# A nanobody on the helical surface of CutA

The nanobody covered a mostly helical patch of archaeal CutA, a divalent-cation tolerance protein. One helix offered exposed proline, isoleucine and leucine side chains beside a lysine, while a second helix and nearby strand residues formed the edges of the site.

Target sequence: MAIVKMVTTLPGDWKEFEVGEWGYTLVENLVVACIQIERIRSMYRWDGEVNSEDEWRLTMTTTTEKAPILSKLIQEKSPYDIPQVTWAAIDASDEYSTWTEEVTK

Starting nanobody: QLQLVESGGGLVQPGGSLRLSCEASGFTVSDGDMGWYRQAPGKQRELVAFISDKDNIIYADSVKGRFTISRDNAKNTVYLQMNSLRPEDTAIYYCAKLDIDPTDDYIDYYYYWGKGTPVTVSS

Predicted structure:
Amino acid sequence: MAIVKMVTTLPGDWKEFEVGEWGYTLVENLVVACIQIERIRSMYRWDGEVNSEDEWRLTMTTTTEKAPILSKLIQEKSPYDIPQVTWAAIDASDEYSTWTEEVTK
Amino acid sequence: QLQLVESGGGLVQPGGSLRLSCEASGFTVSDGDMGWYRQAPGKQRELVAFISDKDNIIYADSVKGRFTISRDNAKNTVYLQMNSLRPEDTAIYYCAKLDIDPTDDYIDYYYYWGKGTPVTVSS
Repeated sequence: MAIVKMVTTLPGDWKEFEVGEWGYTLVENLVVACIQIERIRSMYRWDGEVNSEDEWRLTMTTTTEKAPILSKLIQEKSPYDIPQVTWAAIDASDEYSTWTEEVTK
Repeated sequence: QLQLVESGGGLVQPGGSLRLSCEASGFTVSDGDMGWYRQAPGKQRELVAFISDKDNIIYADSVKGRFTISRDNAKNTVYLQMNSLRPEDTAIYYCAKLDIDPTDDYIDYYYYWGKGTPVTVSS
């Protein structure tokens, strides 16, 4: 019942298959139930300037129990010095919540 | 050898407070990813609070705002301050250390567990 949405990004100059491989291990090792991958444009301030860059956004669904593991892995595997690791507890349909728990055991 | 020894549990009335301590040996808590978990009779063990080696903190929704995880590196100890305790907080509380060893192809991780300290919240 305690479902978490966690979000990170990867550099836009990565190929789609590299992004897929980056995330595949998380699903295969039962750390996340689902990773949704989309190409985005990010705008942010860095070193006194507003930057605009293409990135890949990875939106991951997991459980509260796996959230510490997922957060740590993003920090370790990310190519960024300060990766986005944002998360929220979310409500989900009963069937989706049950499935999420089953595939992350 | 790596050891985690919990203390500070006991009987407390609803609305009361307790402070749990987890004294570690065999490693330095400032380098560790540490957590508090709990297990009530007949239920699965669940996360209560977690603190990474970089002070990133995660709380279970049921305790957010009432419990605080912290550590004292000089004493090699992790704490759980539990305020506004409720009967549903009744459980055995376990300190844990998370080790992650990812490789290119897979993720290997393991928890080291303490023996637990019981907490009972009852009138």

All structures and effects on binding described here were predicted by computation, and none was measured in an experiment. Numbering is sequential along each chain and follows no antibody scheme.

In the starting model, the nanobody's Asp33 in CDR1 and Asp53 in CDR2 formed salt bridges with target Lys72. Its Leu47, Phe50 and Ile58 gathered around target Pro68, and CDR3 lay across target Ile69 and Leu73, reaching Thr25 and Asn29 on the second helix. Every mutation was made in the nanobody, and each variant was built on and compared with the baseline, meaning the best design up to that point.

## CDR3 and CDR2 along the helices

Tyr109 to Val, in CDR3, made computed binding go up. The tyrosine had hydrogen-bonded to target Lys66 and rested against Ile69, and valine kept only the nonpolar contact. Elsewhere in the loop, Pro102 gained contact with target Glu76, while Leu98 left target Ile69 and Ile107 left target Thr25. A compact hydrophobic side chain apparently suited this spot better than an aromatic ring, even at the cost of a hydrogen bond. Val109 was carried forward.

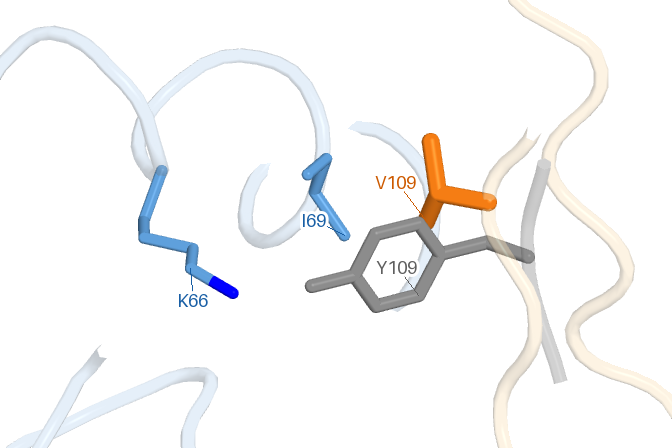
Tyr109 to Val beside target Lys66 and Ile69, with the old side chain in gray, the new one in orange and target residues in blue. Throughout, dashed lines are the polar contacts of just the one model drawn; only those that persist from model to model count as bonds in the text.

The combination of Asp53 to Tyr, Ile57 to Val, Asp105 to His and Tyr111 to Phe was strongly disfavored by the calculation. The nanobody could not be placed reliably, so there were no new contacts to read. Asp53 had paired with target Lys72, whereas the other three residues had only grazed the target. Losing that charge was a plausible cause, although the variant did not isolate it.

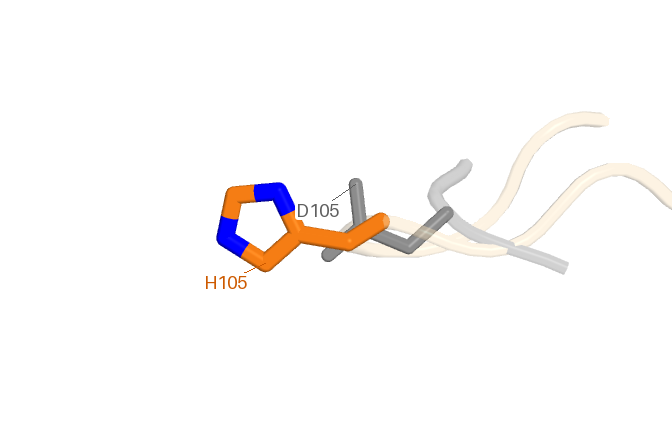
Asp105 to His, with no target residue near enough to be drawn.

Asp104 to Ala left computed binding about where it was. The aspartate had no consistent partner, and alanine only brushed target Thr25 and Lys77. This CDR3 carboxylate seemed dispensable, but the mutation was not adopted from this variant.

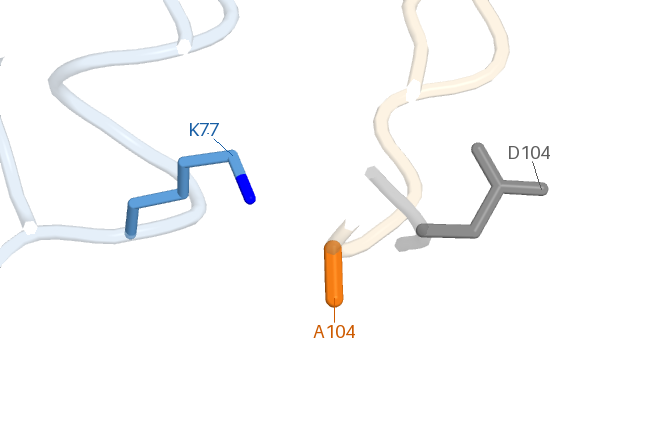
Asp104 to Ala, shown with target Lys77.

Together, Asn56 to Asp, Pro102 to Ala and Asp104 to Ala were predicted to be helpful. In CDR2, Asp56 turned a marginal contact with target Gln75 into a hydrogen bond, as befits a carboxylate facing an amide. Ala102 gave up the proline's packing against target Leu73 and Glu76, keeping a faint touch on Leu73. Ala104 skimmed target Thr25, against which the nanobody's Ile107 settled again. Since Ala104 alone had been neutral, the gain probably involved the new hydrogen bond or a loop freed from proline's constraint. All three mutations entered the baseline.

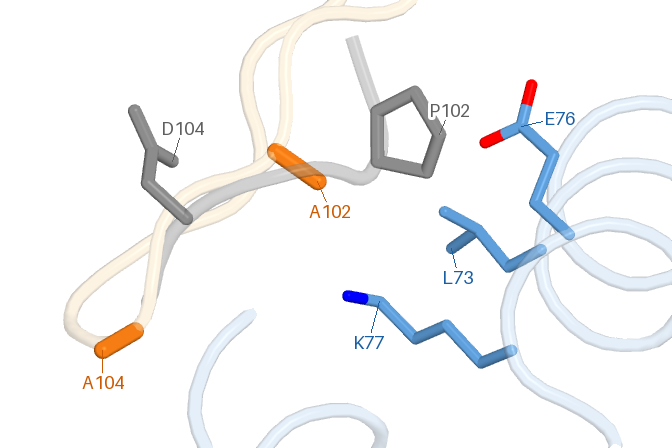
Pro102 to Ala and Asp104 to Ala, with target Leu73, Glu76 and Lys77.

Computed binding went down with Ile58 to Val, Asp105 to Thr and Tyr106 to Asp. Ile58 had spanned target Ala67, Pro68 and Trp87, and valine, one carbon shorter, no longer reached Ala67. Thr105 gained a backbone hydrogen bond to target Asn29, which residue 106 still only grazed, and the nanobody's Ile107 lost contact with target Leu26. Thinner hydrophobic packing may have outweighed the added bond, and the variant was set aside.

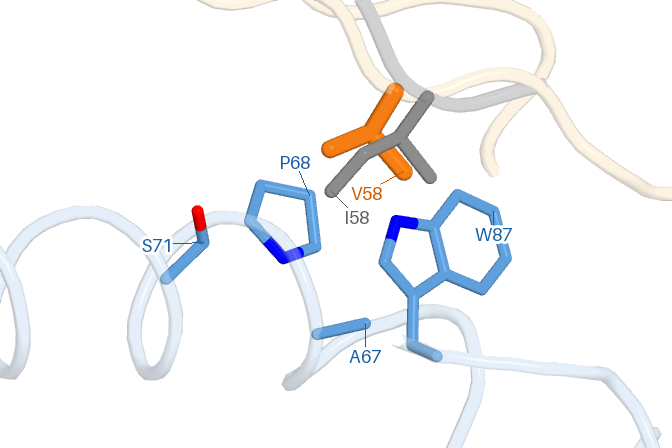
Ile58 to Val among target Ala67, Pro68, Ser71 and Trp87.

A variant with Asp55 to Gly, Ala102 to Thr and Tyr106 to Thr was predicted to be harmless, with no gain. Residue 55 had no lasting contact in either form, and residue 106 stayed at the fringe of target Asn29. Thr102 packed against target Leu73 and Glu76, but the nanobody's Ile107 came away from target Thr25 and Leu26. Gains in one part of CDR3 may have offset losses in another. The baseline stayed as it was.

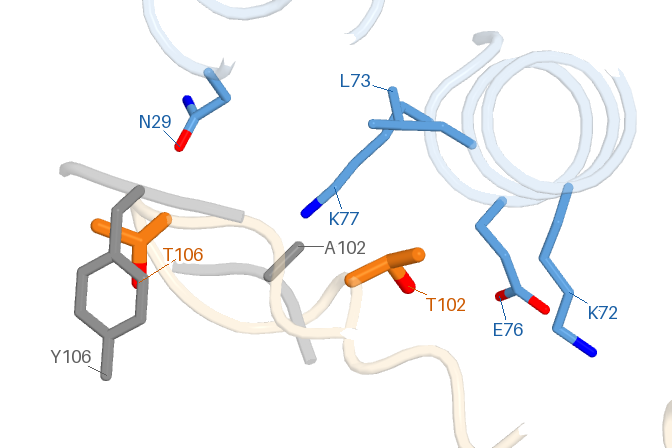
Ala102 to Thr and Tyr106 to Thr, with target Asn29, Lys72, Leu73, Glu76 and Lys77.

Ala104 to Gly was neither favored nor disfavored by the calculation. A glancing contact with target Thr25 gave way to one with Lys77, and the nanobody's Ile107 lost target Leu26. Neither that contact nor the alanine methyl group appeared to matter much, and Ala104 remained.

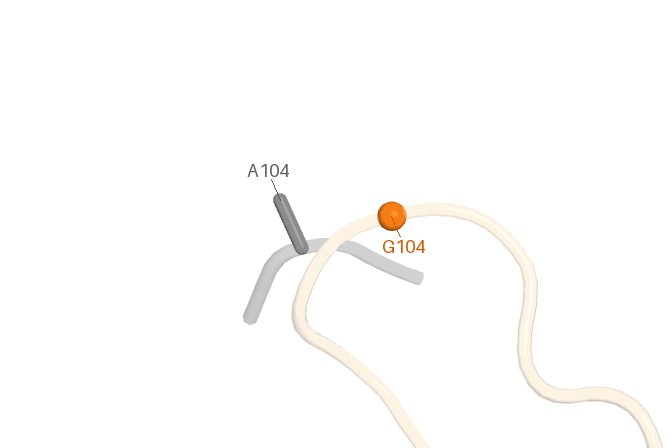
Ala104 to Gly, with no target residue within drawing distance.

## CDR1 and the surroundings of target Pro68, Ile69 and Lys72

With Ser30 to Gly, Gly32 to Ala, Met34 to Ile and Tyr106 to Thr, computed binding went up. The three CDR1 positions had no stable target contact before or after, and Thr106 skirted target Asn29 as the tyrosine had, so their contacts did not explain the result. One possibility was that changes on either side of the nanobody's Asp33 helped position it against target Lys72.

All four mutations were kept. In the model of this baseline, Ala104 and Asp105 made backbone hydrogen bonds to target Thr25 and Asn29, respectively, and Ile107 lay against target Thr25, Asn29, Val31 and Leu73.

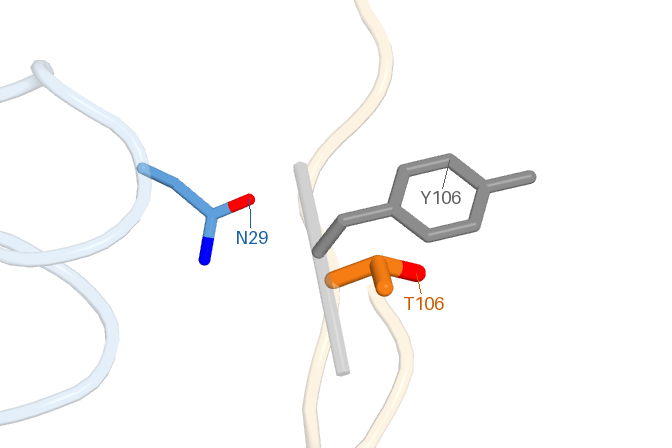
Tyr106 to Thr next to target Asn29.

Phe50 to Tyr made no appreciable difference to computed binding. Either CDR2 ring sat against target Pro68, a common pairing because proline fits well on an aromatic face. The added hydroxyl found no evident partner, and the baseline retained phenylalanine.

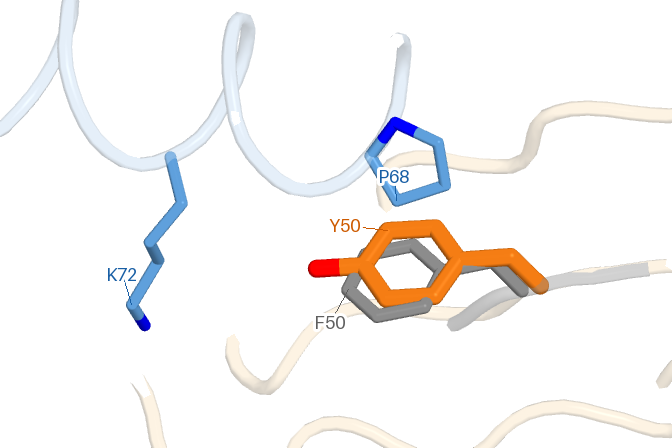
Phe50 to Tyr with target Pro68 and Lys72.

Asp33 to Glu, Ile107 to Lys and Val109 to Tyr were predicted to be very harmful as a set. No trustworthy bound arrangement emerged, leaving only the old contacts as clues. Glutamate lengthened a side chain already paired with target Lys72, and lysine put a charge where isoleucine had covered target Val31 and Leu73. Tyrosine reversed the earlier favorable mutation beside target Ile69. Any of these could have contributed.

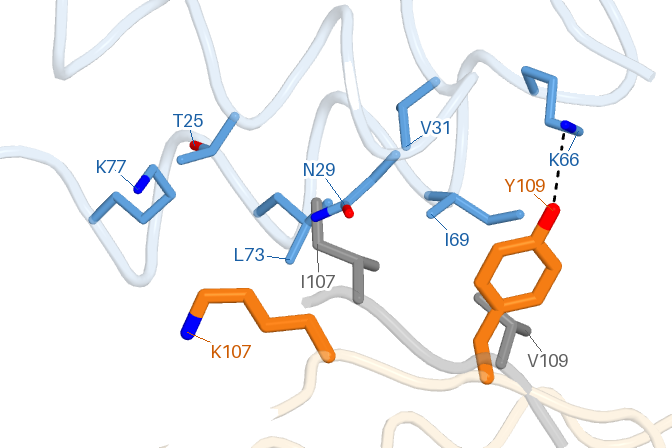
Ile107 to Lys and Val109 to Tyr, with target Thr25, Asn29, Val31, Lys66, Ile69 and Leu73.

Computed binding fell sharply for Ser52 to Arg, Tyr59 to Arg, Ala102 to Val and Tyr111 to Val, again without a dependable model of the complex. Ser52, Ala102 and Tyr111 had only lightly touched target Lys72, Leu73 and Ile69, respectively, and Tyr59 had no regular partner. Lost contacts therefore explained little. Arg52 might have been repelled by the target lysine, or the mutations might have disturbed the nanobody's own loops.

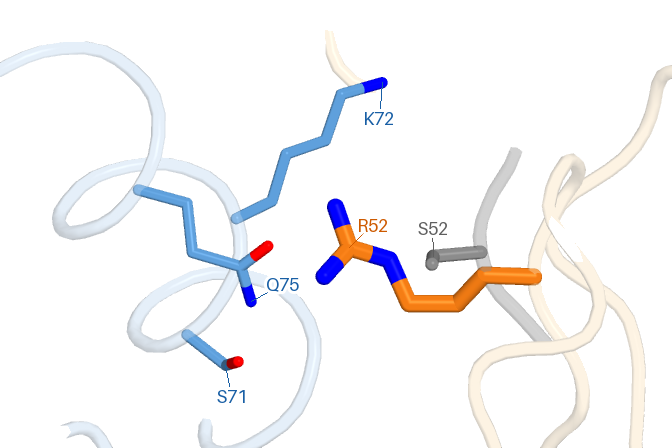
Ser52 to Arg near target Ser71, Lys72 and Gln75.

The calculation disfavored Ala102 to Asn, Thr106 to Asp, Asp108 to Glu and Val109 to Tyr. Asn102 packed against target Leu73, residue 106 stayed peripheral, and residue 108 still lacked a steady partner. Tyr109 recovered its hydrogen bond to target Lys66, and the nanobody's Leu98 returned to target Ile69. However, the backbone hydrogen bonds from Ala104 and Asp105 to target Thr25 and Asn29 disappeared. The added contacts may have come at the expense of how the loop sat on the second helix.

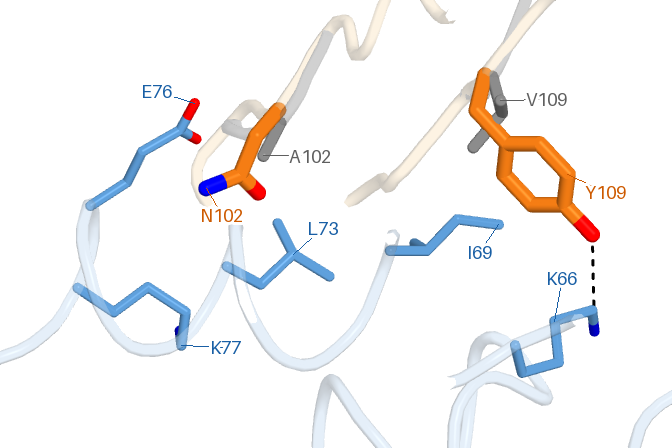
Ala102 to Asn and Val109 to Tyr, with target Lys66, Ile69, Leu73, Glu76 and Lys77.

Combining Ile34 to Met, Ala102 to Pro, Ala104 to Glu and Val109 to Tyr sent computed binding far down. Residue 34 stayed out of the interface, Pro102 met target Leu73, and Tyr109 again bonded to target Lys66, with the nanobody's Leu98 back on target Ile69. Meanwhile, Glu104 lacked the backbone bond to target Thr25, Ile100 lost target Leu73, and Ile107 lost target Val31. This fitted the idea that bulk at position 109 shifted CDR3, though the other mutations could have shared the blame. The baseline was unchanged.

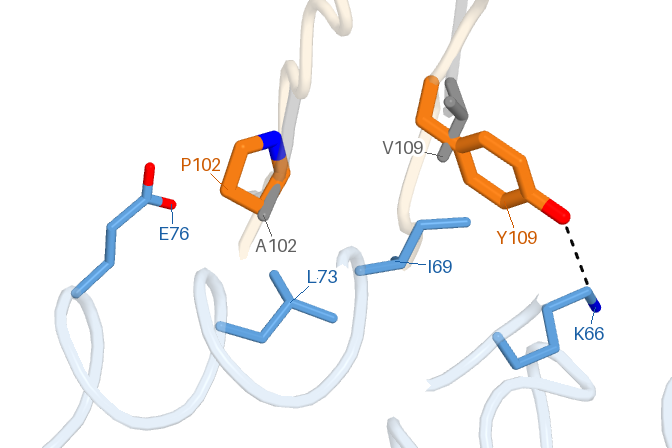
Val109 to Tyr and Ala102 to Pro, with target Lys66, Ile69, Leu73 and Glu76.

## The flanks of CDR2 and CDR1

Tyr59 to Val was predicted to be harmless. Neither side chain held a contact with the target, even though the neighboring Ile58 was part of the interface. The aromatic ring seemed unnecessary for the modelled interaction, but valine offered no advantage and was not kept.

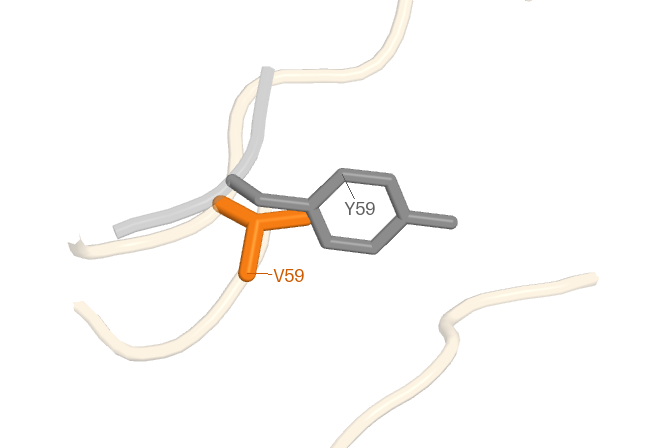
Tyr59 to Val, with no target residue close enough to appear.

Computed binding also held steady with Gly30 to Ser, which restored the starting residue. Neither form engaged the target. This suggested that Gly30 was not needed for the gain of the variant that introduced it, leaving Ala32, Ile34 and Thr106 as candidates. The baseline kept the glycine.

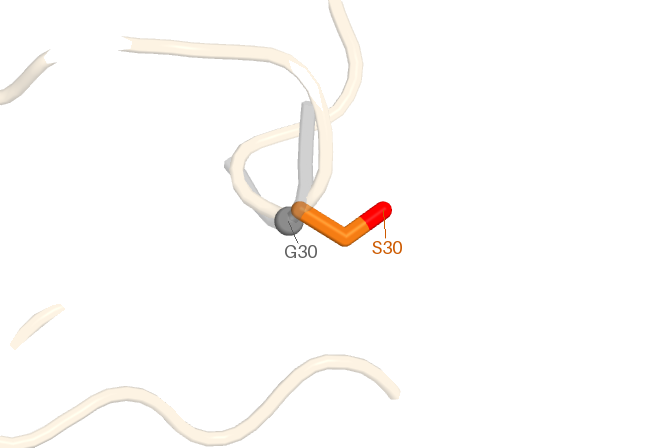
Gly30 to Ser, with no target residue in range to be shown.

## CDR2 side chains and the hydrophobic face of CDR3

Ser52 to Arg, Asp53 to Glu, Asp56 to Leu and Ile100 to Leu were heavily disfavored by the calculation. Arg52 pressed against target Lys72 and Gln75, bringing positive charge next to the lysine, while Glu53 failed to keep the salt bridge. Leu56 traded the hydrogen bond with target Gln75 for contact with Trp87. Leu100 kept the same partners as isoleucine.

Elsewhere in the nanobody, Asp61 moved from target Ala89 to Ala2, Leu98 met target Pro68, and Ile107 lost target Val31. Disruption of the polar contacts in CDR2 seemed the likeliest cause of the drop.

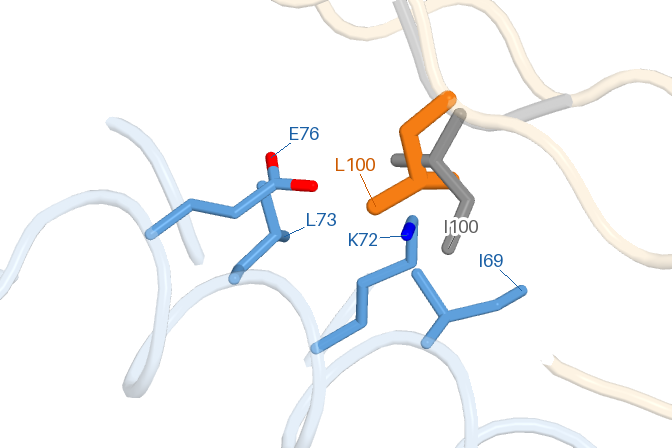
Ile100 to Leu against target Ile69, Lys72, Leu73 and Glu76.

Asp105 to Ser, Ile107 to Leu and Val109 to Ile lowered computed binding. Ile109 still rested on target Ile69, but Leu107 kept only target Asn29 and Leu73, losing Thr25 and Val31. The backbone hydrogen bonds from nanobody positions 104, 105 and 107 all vanished, and Ile100 slipped off target Leu73. Leucine and isoleucine differ only in branching, so shape may have mattered here as much as hydrophobicity, although position 107 was never changed alone.

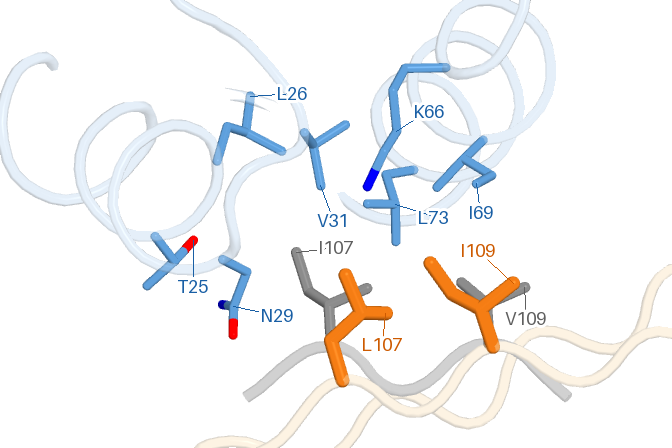
Ile107 to Leu and Val109 to Ile, with target Thr25, Leu26, Asn29, Val31, Ile69 and Leu73.

A large drop in computed binding followed Phe50 to Trp, Ile107 to Met and Val109 to Phe. Trp50 stayed on target Pro68. Phe109 touched target Ile69 and reached Val31, which Met107 no longer covered. Once more, CDR3 lost its backbone hydrogen bonds to target Thr25 and Asn29, and Ile100 lost target Leu73. A flexible methionine and a bulky ring could apparently find nonpolar surface without holding the loop in its former position.

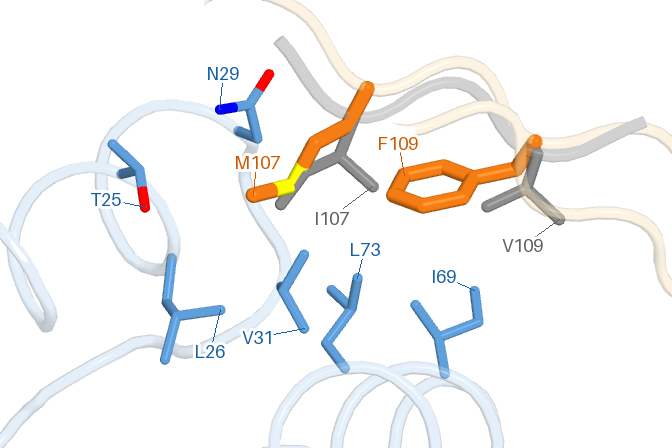
Ile107 to Met and Val109 to Phe, with target Thr25, Leu26, Asn29, Val31, Ile69 and Leu73.

The variant carrying Ile100 to Trp, Ala104 to Tyr and Thr106 to Tyr was predicted to be severely harmful. Trp100 kept target Ile69 and Lys72 but reached Pro68 in place of Leu73, and the nanobody's Asp33 lost its packing against target Lys72. Tyr104 lacked the backbone bond to target Thr25, while Tyr106 remained marginal. Ile107 lost its contact with target Thr25 and its backbone bond to Asn29. The large rings at positions 100 and 104 may have crowded a surface that smaller residues already fitted.

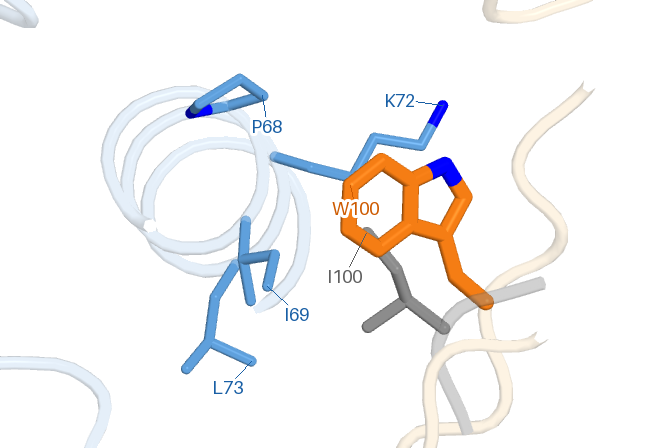
Ile100 to Trp with target Pro68, Ile69, Lys72 and Leu73.

## The interface as a whole

The best design overall carried Ser30 to Gly, Gly32 to Ala, Met34 to Ile, Asn56 to Asp, Pro102 to Ala, Asp104 to Ala, Tyr106 to Thr and Tyr109 to Val. Its computed binding was far better than that of the starting nanobody, and its interface was predicted with moderate confidence.

Final nanobody: QLQLVESGGGLVQPGGSLRLSCEASGFTVGDADIGWYRQAPGKQRELVAFISDKDDIIYADSVKGRFTISRDNAKNTVYLQMNSLRPEDTAIYYCAKLDIDATADTIDVYYYWGKGTPVTVSS

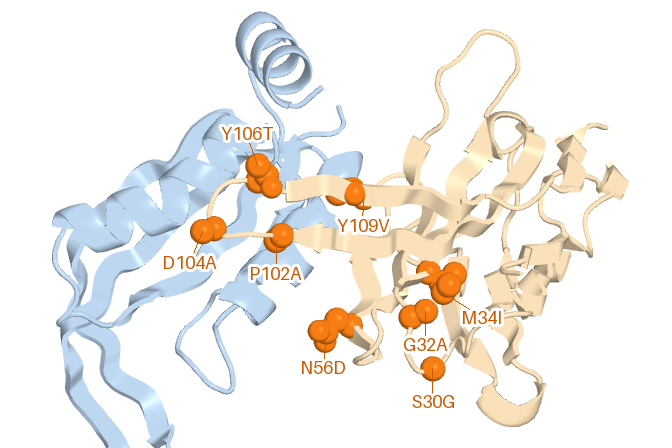
The whole final complex, with the target in pale blue, the nanobody in pale orange and side chains that differ from the start as orange spheres.

The predictions favored a binder that met target Lys72 with short acidic side chains, Asp33 and Asp53, and offered target Gln75 a hydrogen-bond acceptor, Asp56. Around target Pro68, the favored designs kept a nonpolar cluster of framework Leu47, phenylalanine or tyrosine at position 50, and Ile58, which also reached target Ala67 and Trp87. Framework Asp61 rested on target Ala89 at the edge.

In CDR3, the predictions favored compact, beta-branched hydrophobic residues: Ile100 across target Ile69, Lys72 and Leu73, Ile107 between the helices, and Val109 on target Ile69. Only Val109 had its predicted benefit isolated by a single mutation. Alanine suited positions 102 and 104, in a loop that made backbone hydrogen bonds to target Thr25 and Asn29.

The features to avoid, inferred mostly from combined mutations, were positive charge beside target Lys72, replacement of the aspartates paired with it, aromatic bulk at binder positions 100 and 109, and a change of shape or charge at binder position 107. Extra side-chain contacts brought no predicted gain when CDR3 lost its backbone hydrogen bonds along the way.